A phenylalanine stands among lysines, an arginine and tyrosines on one face of a DUF5872 domain-containing protein from a viral metagenome. That face is the target site for a 120-residue nanobody.

Target sequence: MSKTYKSRGRGRGIATRGWKNEKPGFHQKSVMLRKCGKKCFLGPGKSFPICKKNTCKVSSKGVYSAYIRARQYRTKGRKYRNISKKANNLLIRMGEKR

Starting nanobody: EVQLVESGGGLVQPGGSLRLSCAASGFTIRGSNMAWFRQAPGKEREFVAESWSGGSTDYGASVVGRFTMSRDDSKNTVYLQMNSLRAEDTAVYYCAADDPDGSFGGADYWGQGTLVTVSS

Predicted structure:
Amino acid sequence: MSKTYKSRGRGRGIATRGWKNEKPGFHQKSVMLRKCGKKCFLGPGKSFPICKKNTCKVSSKGVYSAYIRARQYRTKGRKYRNISKKANNLLIRMGEKR
Amino acid sequence: EVQLVESGGGLVQPGGSLRLSCAASGFTIRGSNMAWFRQAPGKEREFVAESWSGGSTDYGASVVGRFTMSRDDSKNTVYLQMNSLRAEDTAVYYCAADDPDGSFGGADYWGQGTLVTVSS
Repeated sequence: MSKTYKSRGRGRGIATRGWKNEKPGFHQKSVMLRKCGKKCFLGPGKSFPICKKNTCKVSSKGVYSAYIRARQYRTKGRKYRNISKKANNLLIRMGEKR
Repeated sequence: EVQLVESGGGLVQPGGSLRLSCAASGFTIRGSNMAWFRQAPGKEREFVAESWSGGSTDYGASVVGRFTMSRDDSKNTVYLQMNSLRAEDTAVYYCAADDPDGSFGGADYWGQGTLVTVSS
């Protein structure tokens, strides 16, 4: 099994580069929750968005962003640990991690 | 603690202009989606504009072409330049911030609002 860590600590900037142009804004998240449902959000409500704005398409950059943030907060509560696990598993399924 | 304070509202004649400000404290706006909403008496709150730092701005259909949102991240402040004002622009205008760290989502912060009255 090859190691996913050829990411070489890819640098969070590289893994999420361009996400700021894709991530939904305040109002867009509300619209997307209504139109796309929970598939676009790894946390409760409209938290931890992972879809490209104005679409229901999951973005690997968005999933990486959610993963990084949830890991940063993993000691703040069980929900953050659960979100990081969901993100990690999704990245593996998408072929972005091993 | 996160705070958003709007200012710049007032009475203005139709066709006139106003510039609203929203000063943020307790977080840096660079990582947040900042937004403007408005609510006229007896109506639901209406989306006006939103933007990320360095990103494009999205506008509500009723204000596109007349309103311009801008950010000054160094002053931790966002602005709404309102031109060609009409009576239907009369509302309390609210500044809002998405999750202050920019990637969580889910936590909404709102200012107290500033009143804009467009009247002859």

Numbering runs sequentially along each chain, not by an antibody scheme. All structures and outcomes here come from computation, and none has been measured.

At the start, the target's F26 is surrounded by the binder's N33, A35, F37, A96, D98, D108 and W110. The binder's E50 hydrogen-bonds to the target backbone from F26 to Q28, while its D98 and D108 form salt bridges with target K29 and K46. Each variant is built on, and compared with, the best design so far, called the incumbent. All substitutions are in the binder.

What does P100->D do in CDR3? The variant ranks far higher and becomes the incumbent. The proline had no steady contact with the target. In a shifted pose, the aspartate forms salt bridges with target K23 and K29, lies against P49 and makes a backbone-to-backbone hydrogen bond with F48. Charge pairing probably helps, as may the backbone NH that proline lacks.

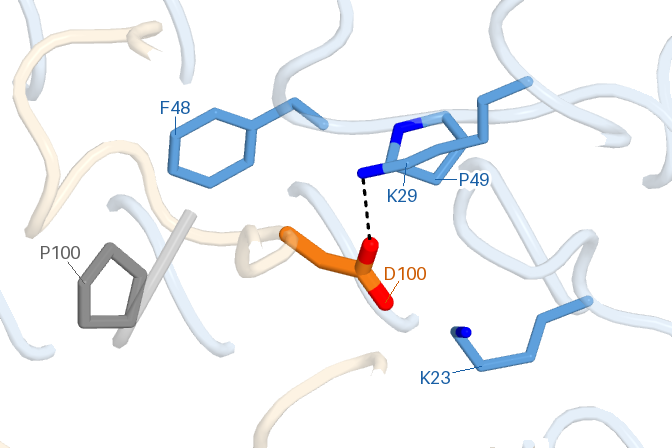
P100->D near target K23, K29, F48 and P49, with the old binder laid onto the new pose, the old side chain gray, the new one orange and target residues blue. Only one of the repeated predictions is pictured each time, with dashes for its possible hydrogen bonds; a bond that most other predictions lack is treated as absent in the text.

How does W52->F/D58->V/D100->P/D101->Y fare, across CDR2 and CDR3? It ranks far lower, and no reliable pose emerges. In the incumbent, binder W52 touches target K23, D58 hydrogen-bonds to Q28, and D100 and D101 pair with the target's lysines and R69, respectively. Removing three acids opposite a basic surface is a plausible cause, but no single substitution can be blamed.

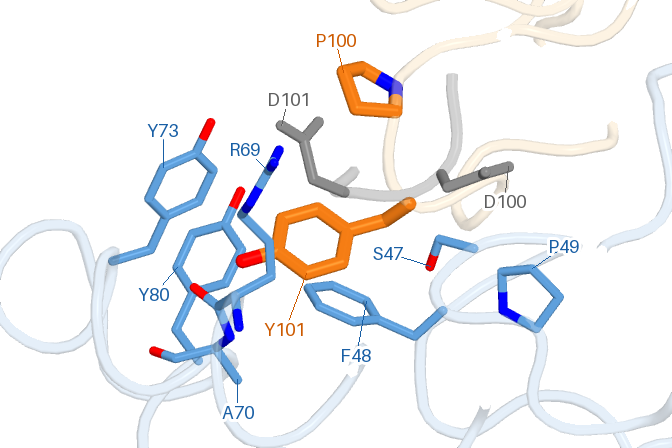
D101->Y and D100->P overlaid on the incumbent's pose, near target F48, P49, R69 and Y73.

And D99->P, in CDR3? This is predicted to be strongly deleterious, leaving the complex without a dependable model. The binder's D99 hydrogen-bonds to target K29 through its backbone. Proline restricts backbone angles, so it may deny the loop the shape it needs here.

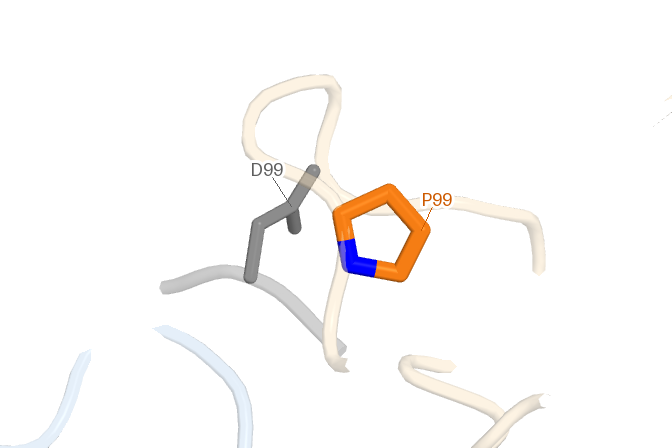
D99->P overlaid on the incumbent's pose, with no target residue near enough to draw.

What follows from E50->N/A96->V/D98->T/D100->W? The variant ranks far lower and cannot be placed with confidence. It alters the binder's E50, which holds the target backbone, A96 and D98, which flank target F26, and D100, which pairs with K23 and K29. Lost charge and added bulk could both contribute.

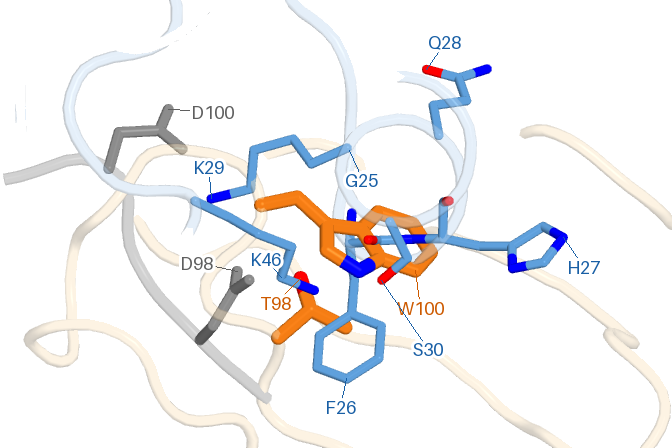
D100->W and D98->T overlaid on the incumbent's pose, near target F26, K29 and K46.

Consider A97->L, at the base of CDR3: what changes? The variant is predicted to bind much more weakly. Alanine and leucine alike only graze target F26, but the binder's N33 loses its contacts with K23, G25 and F26. The larger side chain may act indirectly, by displacing neighboring parts of the binder.

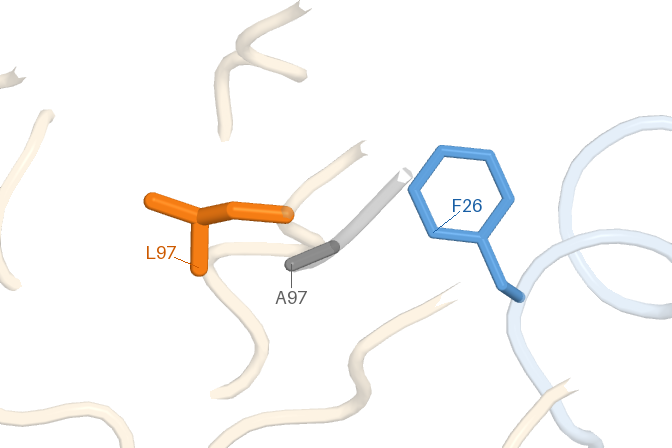
A97->L beside target F26.

Where does W52->G/D101->N/G102->D/D108->E rank? It ranks higher and takes over as incumbent. Binder G102 scarcely reached the target, whereas D102 forms a salt bridge with K79, rests against S47 and F48, and hydrogen-bonds to Y80 through its backbone. The binder's E108 keeps the bridge to target K46, and its N101 stays against R69 and Y73 but gives up the aspartate's polar bonds. With the tryptophan gone, binder G52 no longer contacts target K23, which now hydrogen-bonds to binder S53 instead of N33. The new salt bridge is an attractive explanation, but the gain belongs to the whole set.

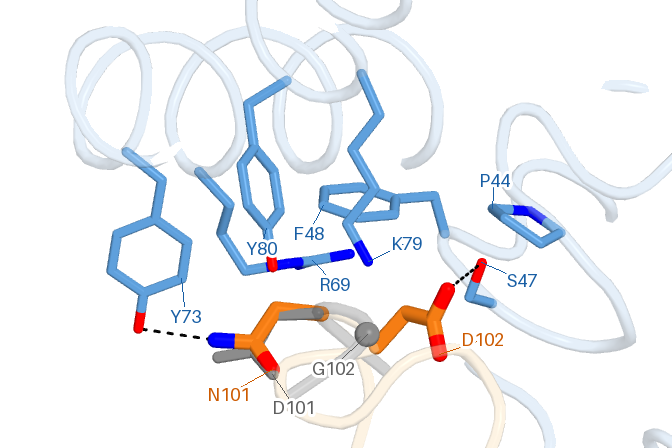
D101->N and G102->D near target S47, F48, R69, Y73, K79 and Y80.

What about S32->A in CDR1? It is predicted to be neutral, so the incumbent stays. Neither residue has a lasting contact with the target, and the hydroxyl appears dispensable.

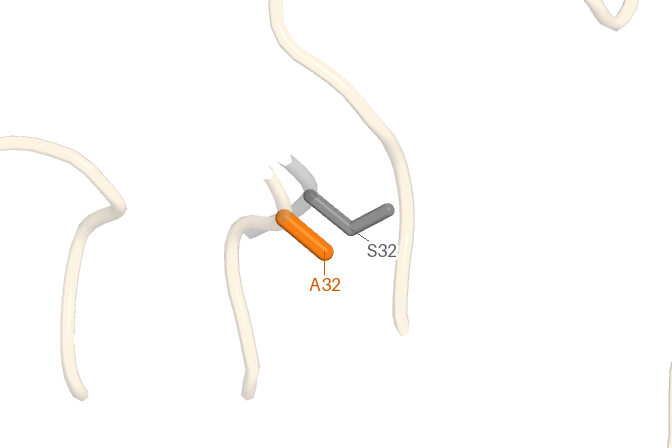
S32->A, with no target residue within drawing range.

How does the complex respond to N33->M/A96->Q/D98->L/D100->Q? The variant ranks far lower, with no trustworthy binding arrangement. The binder's N33, A96 and D98 all border target F26, and its D98 and D100 pair with K29 and K23. The set may both crowd the ring and remove needed charge, though these effects cannot be separated here.

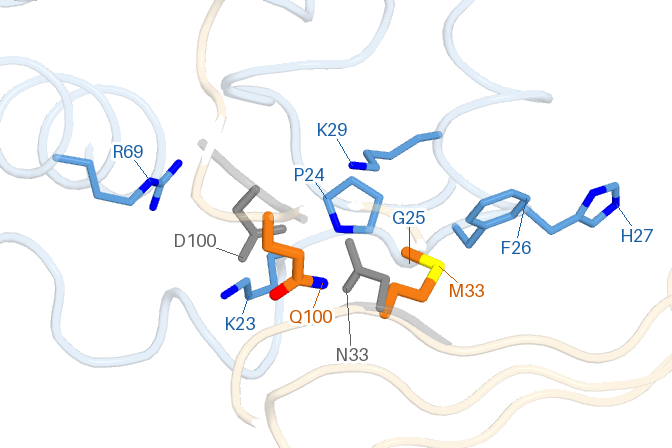
D100->Q and N33->M overlaid on the incumbent's pose, near target K23, G25, F26 and K29.

What is the effect of S103->V in CDR3? The ranking is essentially unchanged, and the valine is not kept. The serine only brushes target Y73, and the valine finds no steady partner. Extra hydrophobic surface presumably earns little unless it meets the target.

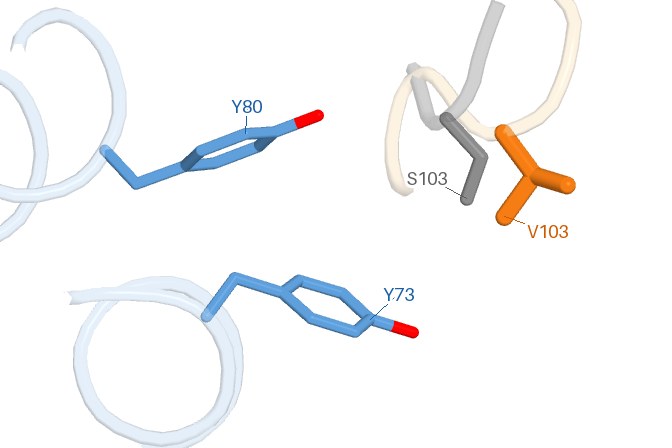
S103->V near target Y73 and Y80.

What happens with D98->L alone? It is predicted to be severely deleterious, and no convincing pose is found. The binder's aspartate both touches target F26 and forms a salt bridge with K29. Leucine might suit an aromatic neighbor, but it cannot pair with a lysine, which suggests that the charge matters. This substitution could by itself account for the result of the earlier set containing it.

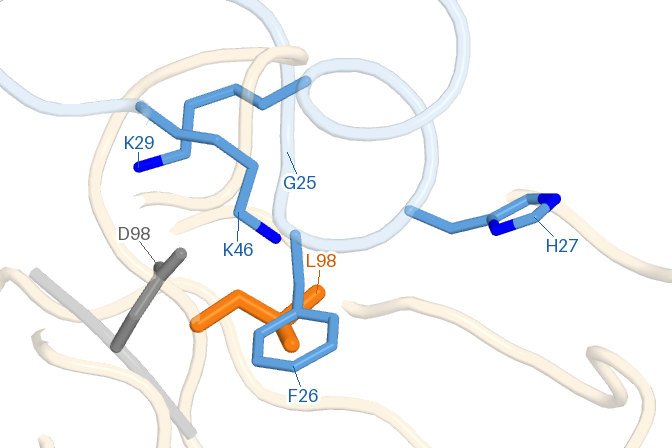
D98->L overlaid on the incumbent's pose, near target F26, K29 and K46.

How does G54->A in CDR2 compare? It ranks level with the incumbent and is not carried forward. The glycine lies just within reach of target K20 and K23, and the alanine settles against K20. A methyl group beside a flexible lysine probably adds too little to register.

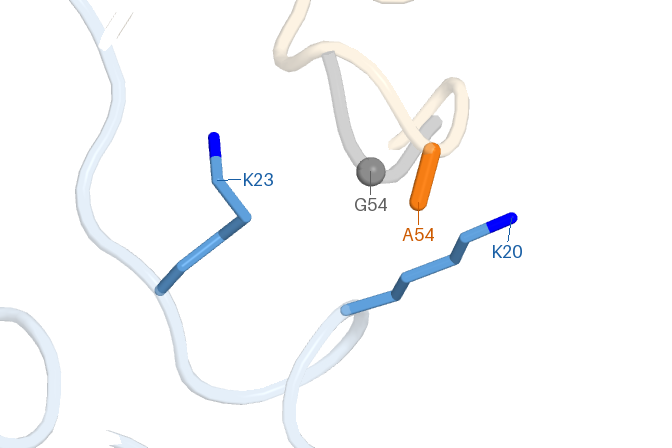
G54->A beside target K20 and K23.

What comes of D100->E? The predicted effect is neutral, and the aspartate remains. Glutamate keeps the salt bridge with target K23 and leans on K23 and P49, though the backbone bond to F48 is absent. Charge seems to matter more here than exact length.

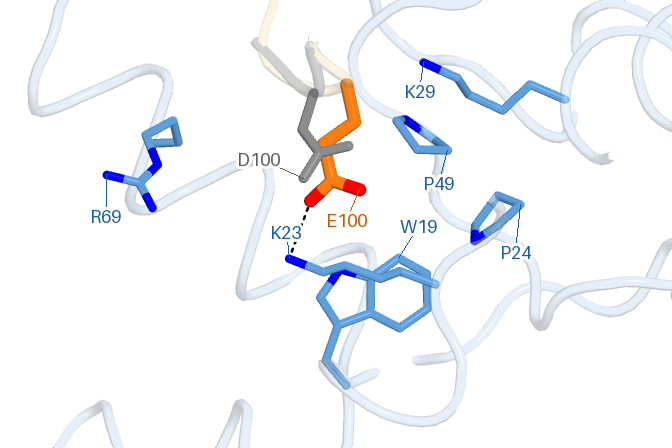
D100->E near target K23, K29, P49 and R69.

And D99->G? This variant is predicted to bind more tightly and becomes the incumbent. Glycine keeps the backbone hydrogen bond to target K29. Elsewhere, binder S56 gains a hydrogen bond to target K53, and binder D102 gains one to Y80. The binder's D100 moves against target K23 while losing its backbone bond to F48. Together with the proline result, this suggests that position 99 benefits from backbone freedom and has no need of its acid.

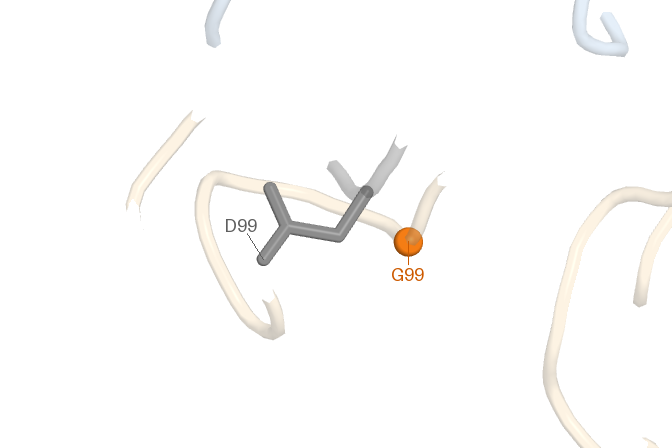
D99->G, with no target residue close enough to appear.

What does D98->M give? It ranks far lower, without a credible pose. Methionine is flexible and could in principle lie against target F26, but it cannot replace the salt bridge to K29. Two differently shaped nonpolar residues now give the same result, strengthening the case for an acid.

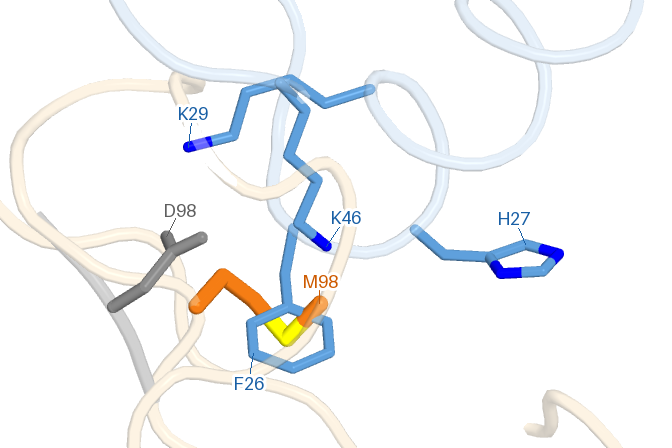
D98->M overlaid on the incumbent's pose, near target F26, K29 and K46.

How is E50->A in CDR2 predicted to behave? It is strongly deleterious in the prediction, and the binder's placement becomes uncertain. The glutamate lies along target G25, H27 and Q28 and hydrogen-bonds to the backbone of F26, H27 and Q28. A carboxylate is well suited to the exposed NH groups at the start of a helix, and alanine has neither the reach nor the oxygens to stand in.

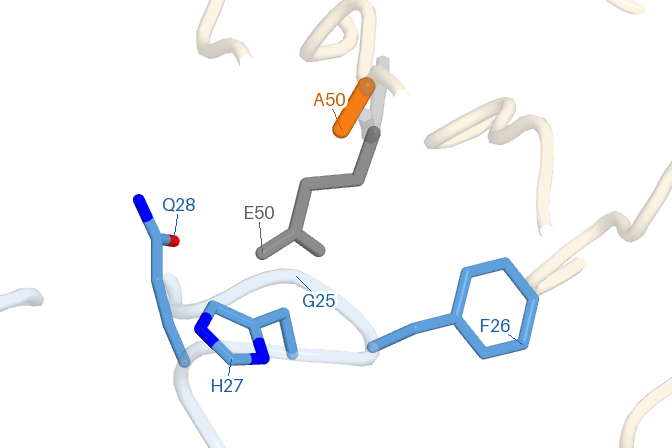
E50->A overlaid on the incumbent's pose, near target G25, F26, H27 and Q28.

What of N33->I/G54->D/D100->F/S103->P, spanning all three CDRs? The variant ranks far lower. In a shifted pose, binder I33 adds contact with target K23, D54 pairs with K53, and P103 lies against F48, R69 and Y73. However, the binder's F100 cannot keep the salt bridge to target K23, and its S53 loses the hydrogen bond to that lysine. The lost polar bonds may outweigh the new contacts, though no substitution is tested alone.

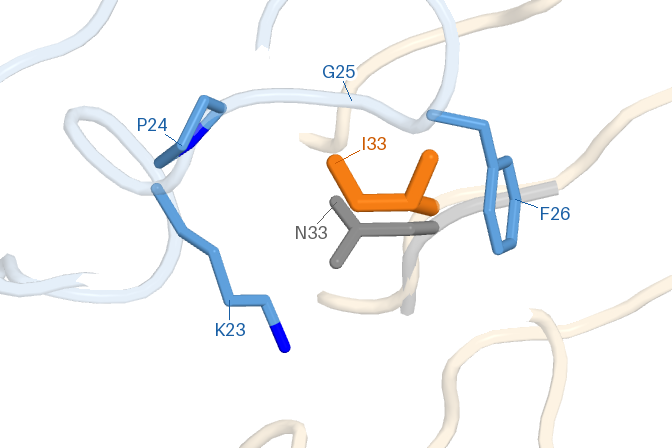
N33->I near target K23, P24, G25 and F26, with the old binder laid onto the new pose.

How does A96->S turn out? Binding is predicted to be much weaker. Serine still touches target F26, but the pose moves, and the binder's E50, G99 and D100 lose contacts with target Q28, K29 and K23, respectively. A hydroxyl may be poorly accommodated in the nonpolar lining around the ring.

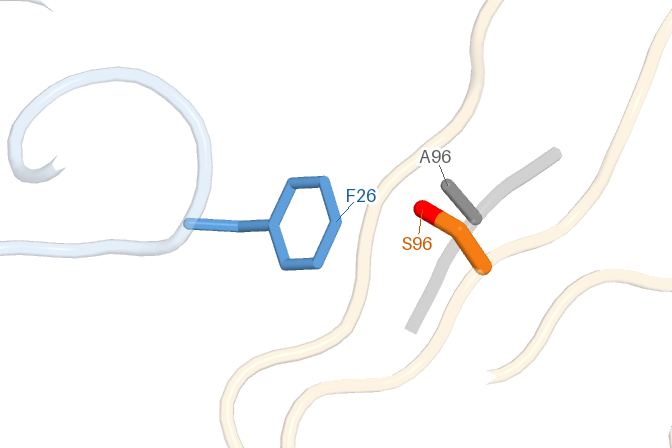
A96->S beside target F26.

What does S53->Y do in CDR2? It ranks far lower. The serine's hydrogen bond to target K23 gives way to tyrosine contacts with K20 and K23. The pose shifts, and the binder's E50, G99 and D100 lose the same contacts as with A96->S. The bulky ring may push the binder out of its seat.

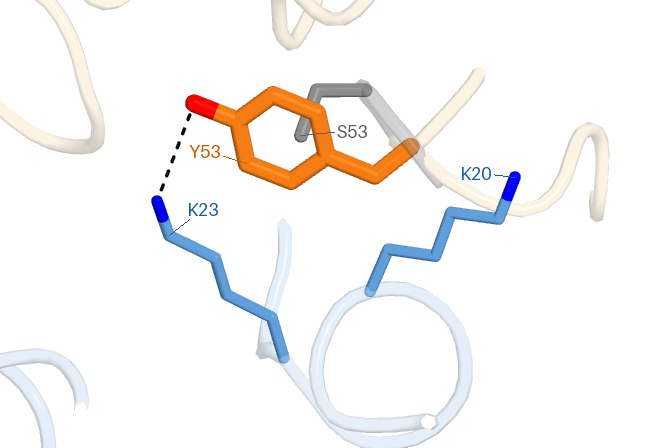
S53->Y beside target K20 and K23.

The best design overall carries W52->G/D99->G/P100->D/D101->N/G102->D/D108->E. It ranks far higher than the starting nanobody, and its interface is predicted with confidence.

Final nanobody: EVQLVESGGGLVQPGGSLRLSCAASGFTIRGSNMAWFRQAPGKEREFVAESGSGGSTDYGASVVGRFTMSRDDSKNTVYLQMNSLRAEDTAVYYCAADGDNDSFGGAEYWGQGTLVTVSS

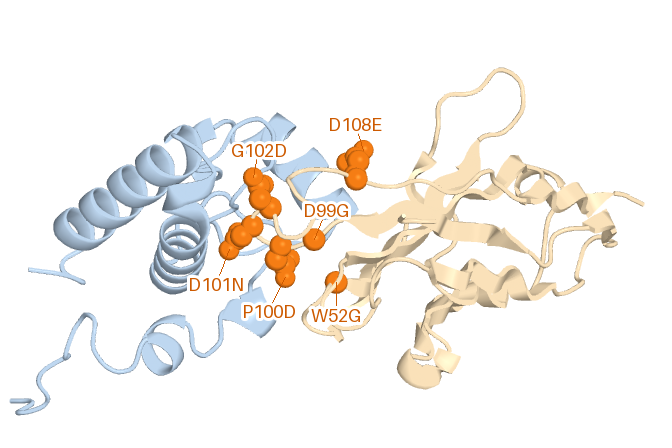
The whole final complex, with the target pale blue, the binder pale orange and side chains that differ from the start as orange spheres.

The predictions favor a binder that encloses the target's F26 and meets the surrounding lysines with acids. The binder's N33, A35, F37, A96, D98, E108 and W110 surround the ring, with alanine preferred to serine at 96 and to leucine at neighboring 97. The clearest requirements are binder E50, holding the target backbone from F26 to Q28, and binder D98, pairing with K29. Position 100 favors an acid for target K23, and aspartate or glutamate serves. The binder's D102 and E108 reach target K79 and K46, although their individual worth is untested.

Glycine is favored at binder position 99, and serine over tyrosine at 53, while the modest changes tried at 32, 54 and 103 make little difference. The predictions argue against proline at 99 or 100, against polarity at 96 or bulk at 97, and against trading the acids at 50 and 98 for nonpolar side chains.